Our target is a NIPSNAP protein from Alphaproteobacteria. The site is a mostly helical patch, with a loop and a strand alongside, where small nonpolar side chains lie among charged ones.

The target's sequence is: MSGYVYLAHLSIPRDMEDAFNALYDSGYVPNLLQVPGVRACRRFKLEWSDSEMPEYLAFYEVDSPDVPKSAAWKEASVRCGWAEKIRPHLTTRRHGLFRELSQAESEAASAIPPGT

We start from this 63-residue minibinder: QTIGERQAKLERALVAMIDEFDVPPKQARRYKRELTGRIYAGEITSFDQLLKALLAAEEKDAQ

A model of the two together, with the target as the first chain:
């Protein structure tokens, strides 16, 4: 069974970084971890890149592509005040939903019965 | 706080949530118009009421 990851690439002005990280860690991530279908979240700060890249990455393991679009996700995402306190200050905001490519997927494709 | 201050805060929260939810532009304009109207009519007076109304509008459009 394939997994999915939801990535949020974010940049914010330096003078807002402490507030951004504090609310992310104290409110946003804990709230999202309670959403059905969210298995894990890890956050990263850019150490280097060969091109322009947002400084912050949030990495969510989710059960399906629909999880980040669900009502439960949307409700959790705004409960900590993120939309009012942090979102207006973000200078870069990119999201993507990725399907894990796995050995099981390759094997499942070869196992598809004729006529399905 | 005054009724007007509360209404202005709710209107700003509405805009922020629509942006956070990546609502498509046509739906976003409709939600802003309709829900701002309900805020100023006194039908929506709290963040929870606003959030529920926005989620309900999205669910109706998804049907």
């Amino acid at each position: 069974m394939s997994g999915y990851v939801y990535l949020a690439h974010l940049s914010i002005p330096r003078d807002m970084e402490d507030a951004f990280n504090a609310l992310y860690d104290s409110g946003y991530v804990p709230n999202l971890l309670q959403v059905p279908g969210v298995r894990a979240c890890r956050r990263f700060k850019l150490e280097w890149s060969d091109s322009e890249m947002p400084e912050y990455l949030a990495f969510y393991e989710v059960d399906s592509p629909d999880v980040p679009k669900s009502a439960a996700w949307k409700e959790a995402s705004v409960r900590c005040g993120w939309a009012e306190k942090i979102r207006p200050h973000l200078t870069t905001r990119r999201h993507g939903l990725f399907r894990e490519l796995s050995q099981a997927e390759s094997e499942a494709a070869s196992a598809i019965p004729p006529g399905t | 706080q005054t009724i007007g201050e509360r209404q202005a805060k709710l209107e700003r929260a509405l805009v922020a949530m629509i942006d956070e939810f990546d609502v498509p532009p046509k739906q976003a304009r409709r939600y802003k118009r309709e829900l701002t109207g309900r805020i100023y009519a006194g039908e929506i007076t709290s963040f929870d009421q606003l959030l529920k109304a926005l989620l309900a509008a999205e669910e109706k459009d998804a049907q």

All structures and binding effects here are model predictions, so experiments might tell a different story.

The binder meets the site with its first and third helices. Its Met17, Phe21, Phe47 and Leu51 gather around the target's Val78, while its acidic Asp19, Glu20 and Asp22 face the target's Arg87 and Arg93. Each round alters the running best, and its substitutions are kept only if they improve on it.

Is the version with A16L and L55V a better binder than the starting design? No, it is predicted to be poorer. Beforehand, the binder's Ala16, in the first helix, rests against target Ala83, and its Leu55, in the third, against target Lys74. The variant has no reliable placement on the target, and we cannot say which substitution is responsible.

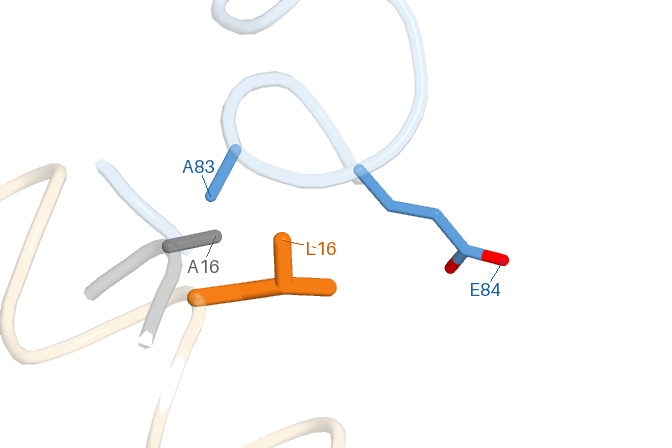
A16L is shown beside target Ala83 and Glu84, with the old side chain gray, the new one orange and the target's residues blue. The close-ups each come from a single predicted structure, whose polar contacts are dashed; the text counts only contacts that most of the models share.

Can A13Q be regarded as beneficial for engaging the target? Yes, it is modelled as beneficial. Ala13, in the binder's first helix, simply touches target Glu84. Glutamine keeps that contact and adds a hydrogen bond, and pairing its amide with the acidic residue probably explains the gain. A13Q joins the running best.

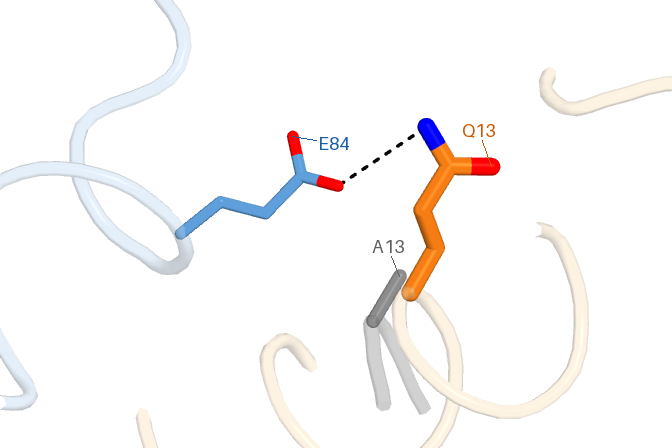
A13Q is shown next to target Glu84.

Is the effect of L55F on affinity positive, negative or null? Negative, by prediction. In the running best, binder Leu55 lies against target Ala71 and Lys74. Phenylalanine also reaches target Glu75, but binder Glu20 loses contact with target Ala83. The larger ring may shift how the binder sits, so touching more residues need not help.

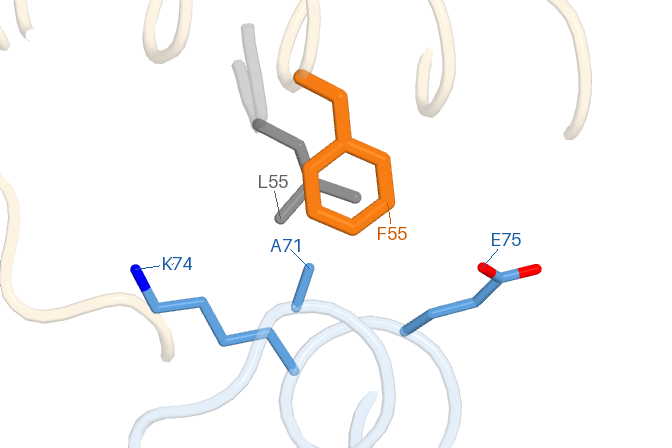
L55F appears with target Ala71, Lys74 and Glu75.

Should we worry that E20D might harm binding? No, it is expected to enhance it. Glu20, in the binder's first helix, hydrogen-bonds to the target's Tyr28, touches its Val78 and Ala83, and forms a salt bridge with its Arg87. The shorter aspartate stays against target Ala83 and Arg87 but bridges to target Arg93, adding a backbone hydrogen bond there. That exchange seems to outweigh the losses, which include binder Asp19's backbone hydrogen bond and binder Asp22's salt bridge, both to Arg87. We carry E20D forward.

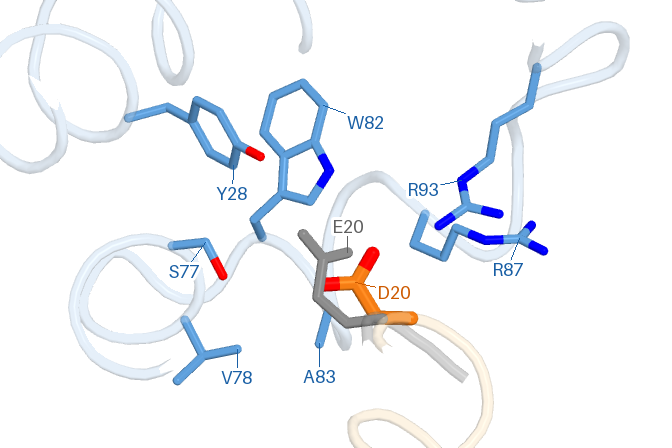
E20D is shown among target residues including Tyr28, Ala83, Arg87 and Arg93.

Does F47R make a better binder than the running best? No, the prediction is a far poorer one. Phe47, in the binder's third helix, leans on target Val78, and with arginine no dependable complex emerges. Losing that nonpolar cover is a plausible cost in this design.

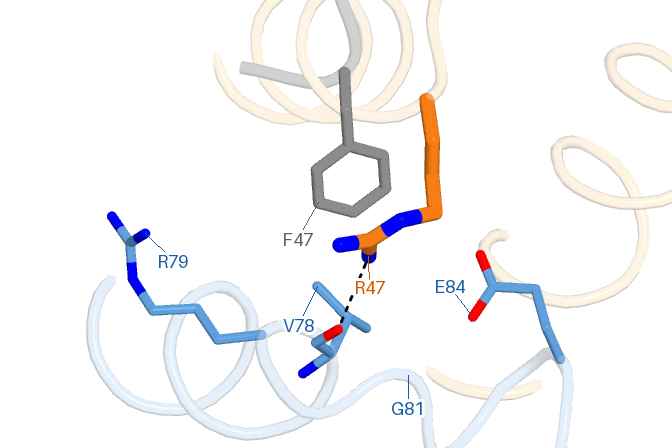
F47R is shown with target Val78, Arg79, Gly81 and Glu84.

Does E58M benefit engagement of the target? No, it is computed to be about neutral. Glu58, in the binder's third helix, both lies against target Lys74 and pairs with its charge. Methionine keeps only the contact, which suggests that the salt bridge adds little net benefit. Glu58 stays.

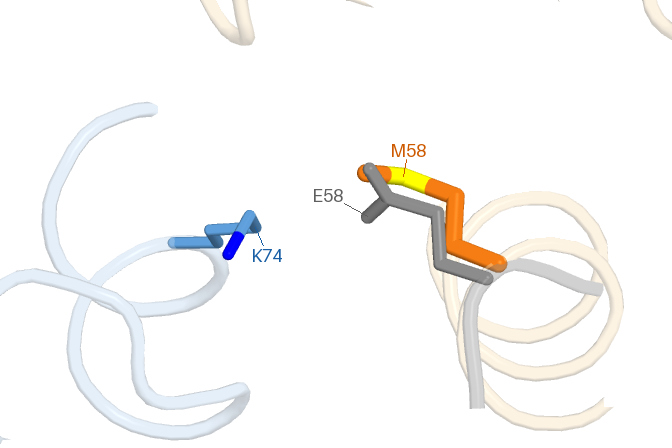
E58M appears beside target Lys74.

Is the effect of M17F on affinity positive, negative or null? Strongly negative, as modelled. Met17, in the binder's first helix, touches target Val78, and the variant cannot be placed with any certainty. Perhaps a rigid ring fits less easily than flexible methionine among its present neighbours.

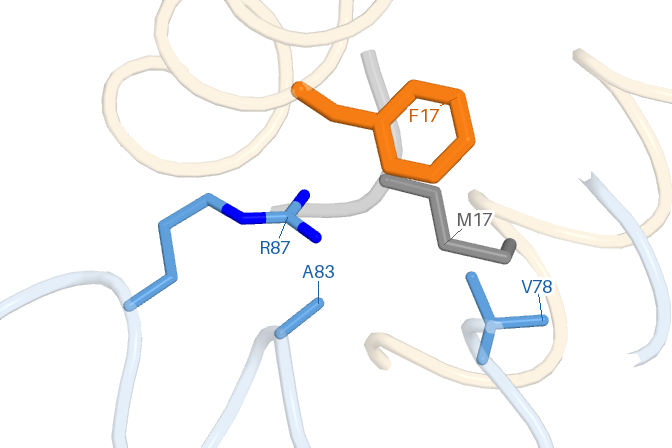
M17F is shown with target Val78, Ala83 and Arg87.

Is M17W cause for concern? Yes, binding is predicted to worsen greatly. The binder's residue 17 moves from target Val78 to Lys74, while its Gln13 loses target Glu84 and its Ala16 loses target Ala83. Binder Lys9 now touches Glu84, and binder Asp20 bridges to target Arg87, but the bulky indole appears to disrupt more than these contacts repay.

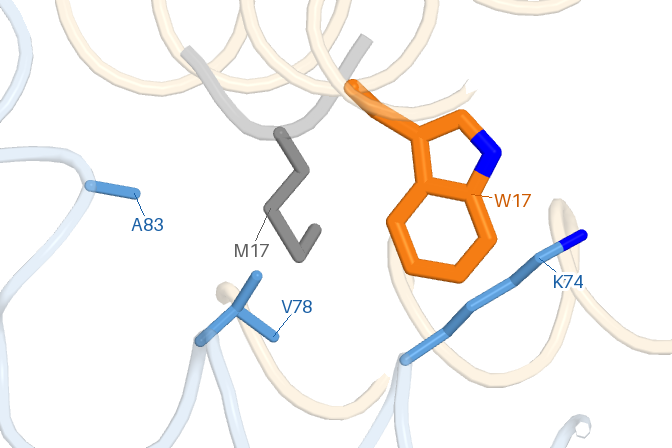
M17W is shown with target Lys74, Val78 and Ala83.

Is the version with D19E and F21Y the better binder? No, it is predicted to be much poorer. In the binder's first helix, Asp19 pairs with target Arg87, and Phe21 lies against target Lys74 and Val78. The variant yields no trustworthy arrangement. A longer acid could strain the pairing, or a hydroxyl could sit badly against nonpolar atoms, but this round cannot separate the two.

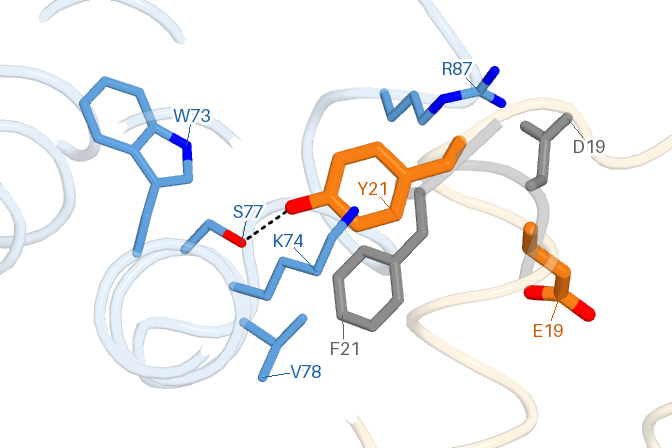
D19E and F21Y appear with target residues including Lys74, Val78 and Arg87.

Can D20K with D22Q be counted as beneficial? No, the pair is modelled as highly detrimental. The binder's Asp20 and its loop residue Asp22 both form salt bridges with target Arg93, and the variant finds no convincing position. Reversing one charge and removing the other probably spoils the match to this basic patch.

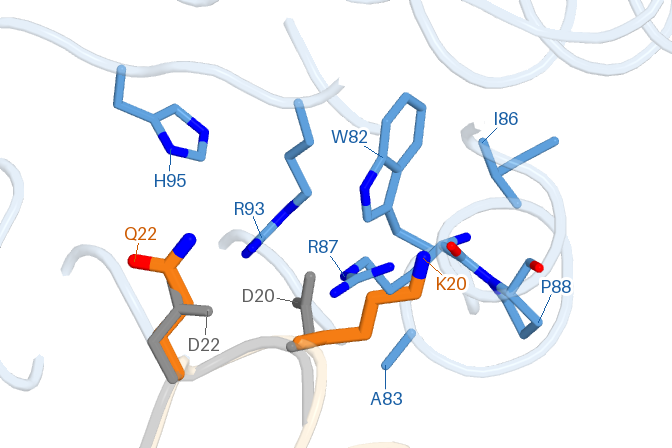
D20K and D22Q are laid onto the earlier design's pose, near target residues including Ala83, Arg87 and Arg93.

Do Q13K and D20E together raise affinity, lower it or leave it unchanged? They are predicted to lower it. Binder Lys13 forms a salt bridge with target Glu84 in place of glutamine's hydrogen bond and packing. Binder Glu20 leaves target Arg93 for Tyr28 and Arg87, and the binder's Asp19 and Asp22 regain their earlier links to Arg87. Undoing E20D probably contributes, so the lysine's own effect remains unknown.

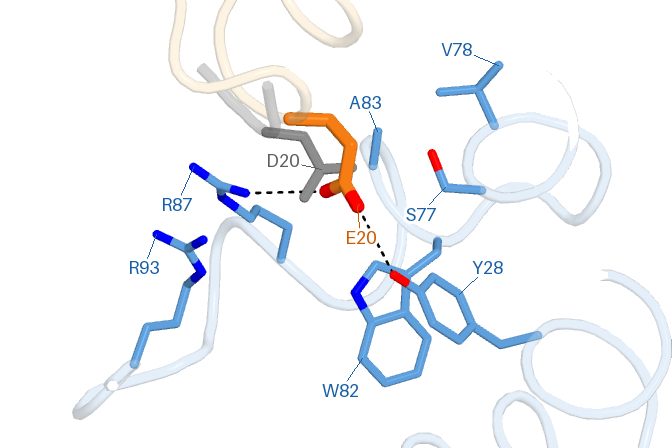
D20E is shown among target residues including Tyr28, Val78, Arg87 and Arg93.

Should F21V with L55K worry us? Yes, binding is expected to suffer badly. The binder's Phe21 covers target Lys74 and Val78, and its Leu55 meets target Ala71 and Lys74. No reliable complex is found after the change. Shrinking one side chain and charging the other may erode this packing, though neither can be blamed individually.

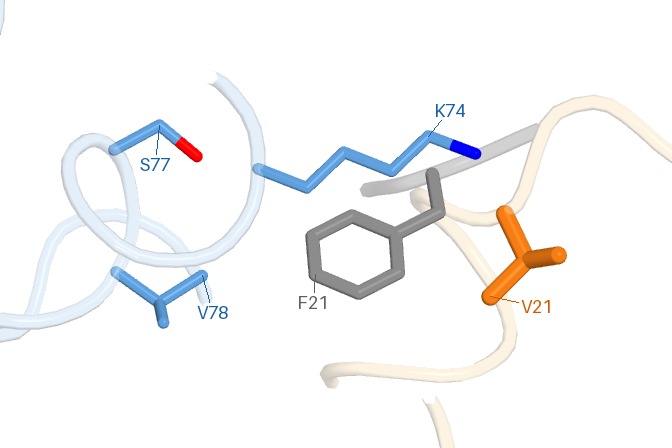
F21V is laid onto the earlier design's pose beside target Lys74, Ser77 and Val78.

Does L51H give a better binder than the running best? No, a far poorer one is predicted. Leu51, in the binder's third helix, nestles against target Glu75 and Val78. The variant's placement is uncertain, but a polar ring is plausibly a poor partner for valine's methyl groups.

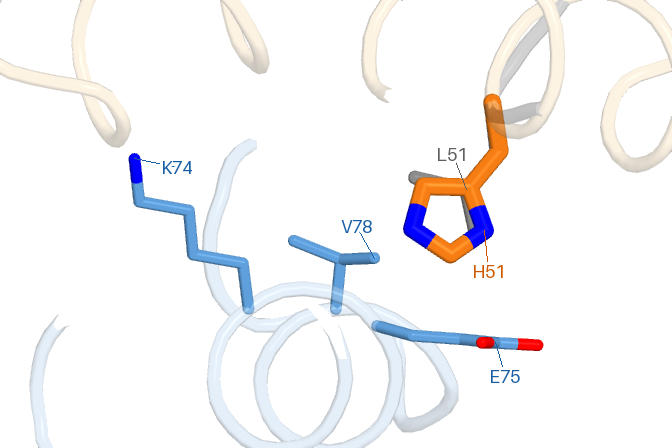
L51H is laid onto the earlier design's pose beside target Lys74, Glu75 and Val78.

Can M17F with F47R be regarded as beneficial? Yes, the computed benefit is large. Where binder Met17 touches target Val78, Phe17 reaches both Val78 and Ala83. Binder Arg47 gives up phenylalanine's packing on Val78, hydrogen-bonds to that residue's backbone and forms a salt bridge with target Glu84. Recall that each substitution alone fares far worse. Perhaps removing the ring at 47 makes room for one at 17, which restores the nonpolar cover and frees arginine for polar work. Both enter the running best.

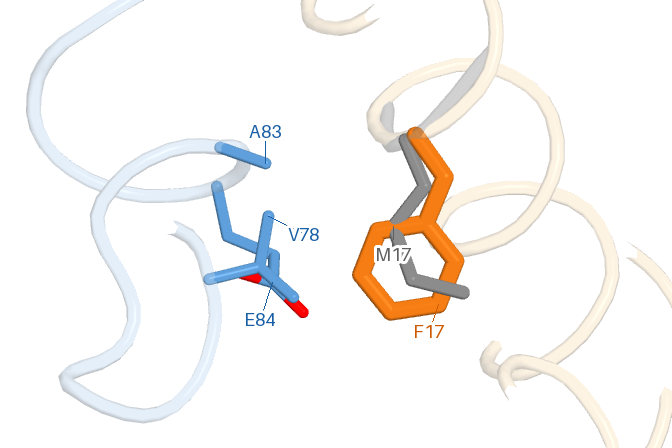
M17F is shown with target Val78, Ala83 and Glu84.

Is the effect of D20P on affinity positive, negative or null? Sharply negative, by prediction. Binder Asp20 now rests on target Ala83 and Arg87, with a backbone hydrogen bond to target Arg93. Proline holds no lasting contact, and since it lacks an amide hydrogen, it may distort the helix. The binder's Ala16 and Asp19 gain contacts with the target's arginines, but its Phe21 leaves target Lys74 and Val78, and its Gln13 no longer packs against target Glu84.

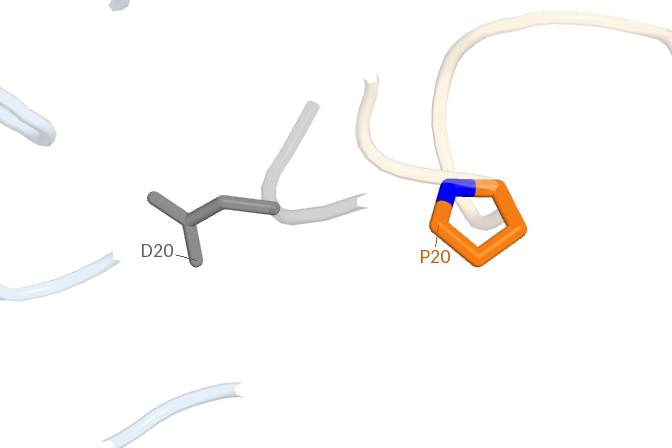
D20P is shown with the old binder laid onto the new pose.

Need we worry about D22Q alone? Yes, binding is predicted to worsen greatly. In the binder's loop, Asp22 forms a salt bridge with target Arg93, whereas neutral glutamine merely touches it. Binder Asp19 gains contacts with target Arg87 and Arg93, and binder Leu55 loses target Glu75. The missing charge is the likeliest explanation.

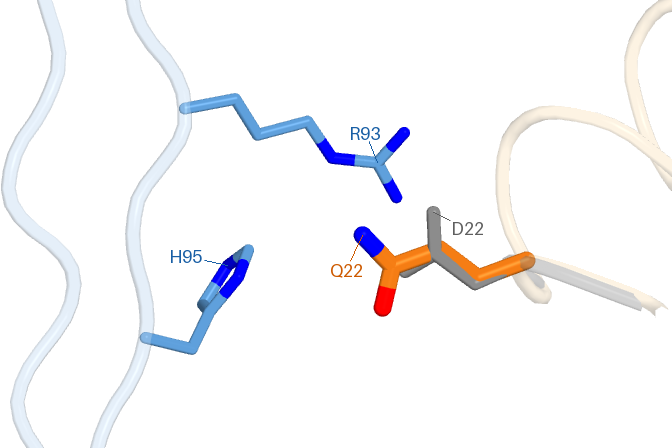
D22Q appears beside target Arg93 and His95.

The best design overall carries A13Q, M17F, E20D and F47R. It is predicted to bind far better than the starting design, and its interface is modelled with confidence.

Its sequence is: QTIGERQAKLERQLVAFIDDFDVPPKQARRYKRELTGRIYAGEITSRDQLLKALLAAEEKDAQ

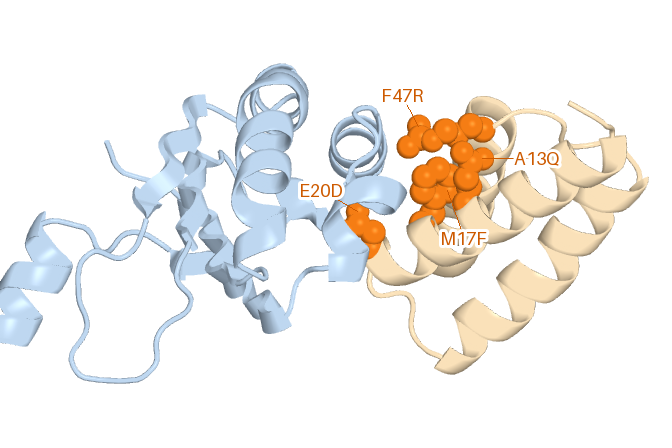
The whole final complex is shown with the target pale blue, the binder pale orange and the side chains that differ from the start as orange spheres.

So what does this target want from a binder? The predictions favor nonpolar cover over the target's Val78 and neighbouring helical surface, supplied by the binder's Phe17, Phe21, Leu51 and Leu55. Phe17 is favored only together with binder Arg47, which joins binder Gln13 in engaging target Glu84. Facing the target's Arg87 and Arg93, they favor short acidic side chains, most clearly at binder positions 20 and 22, while the charge at binder position 58 seems dispensable. In the binder, they argue against tryptophan at 17, proline at 20, neutral glutamine at 22, histidine at 51, phenylalanine at 55, and making either M17F or F47R without the other.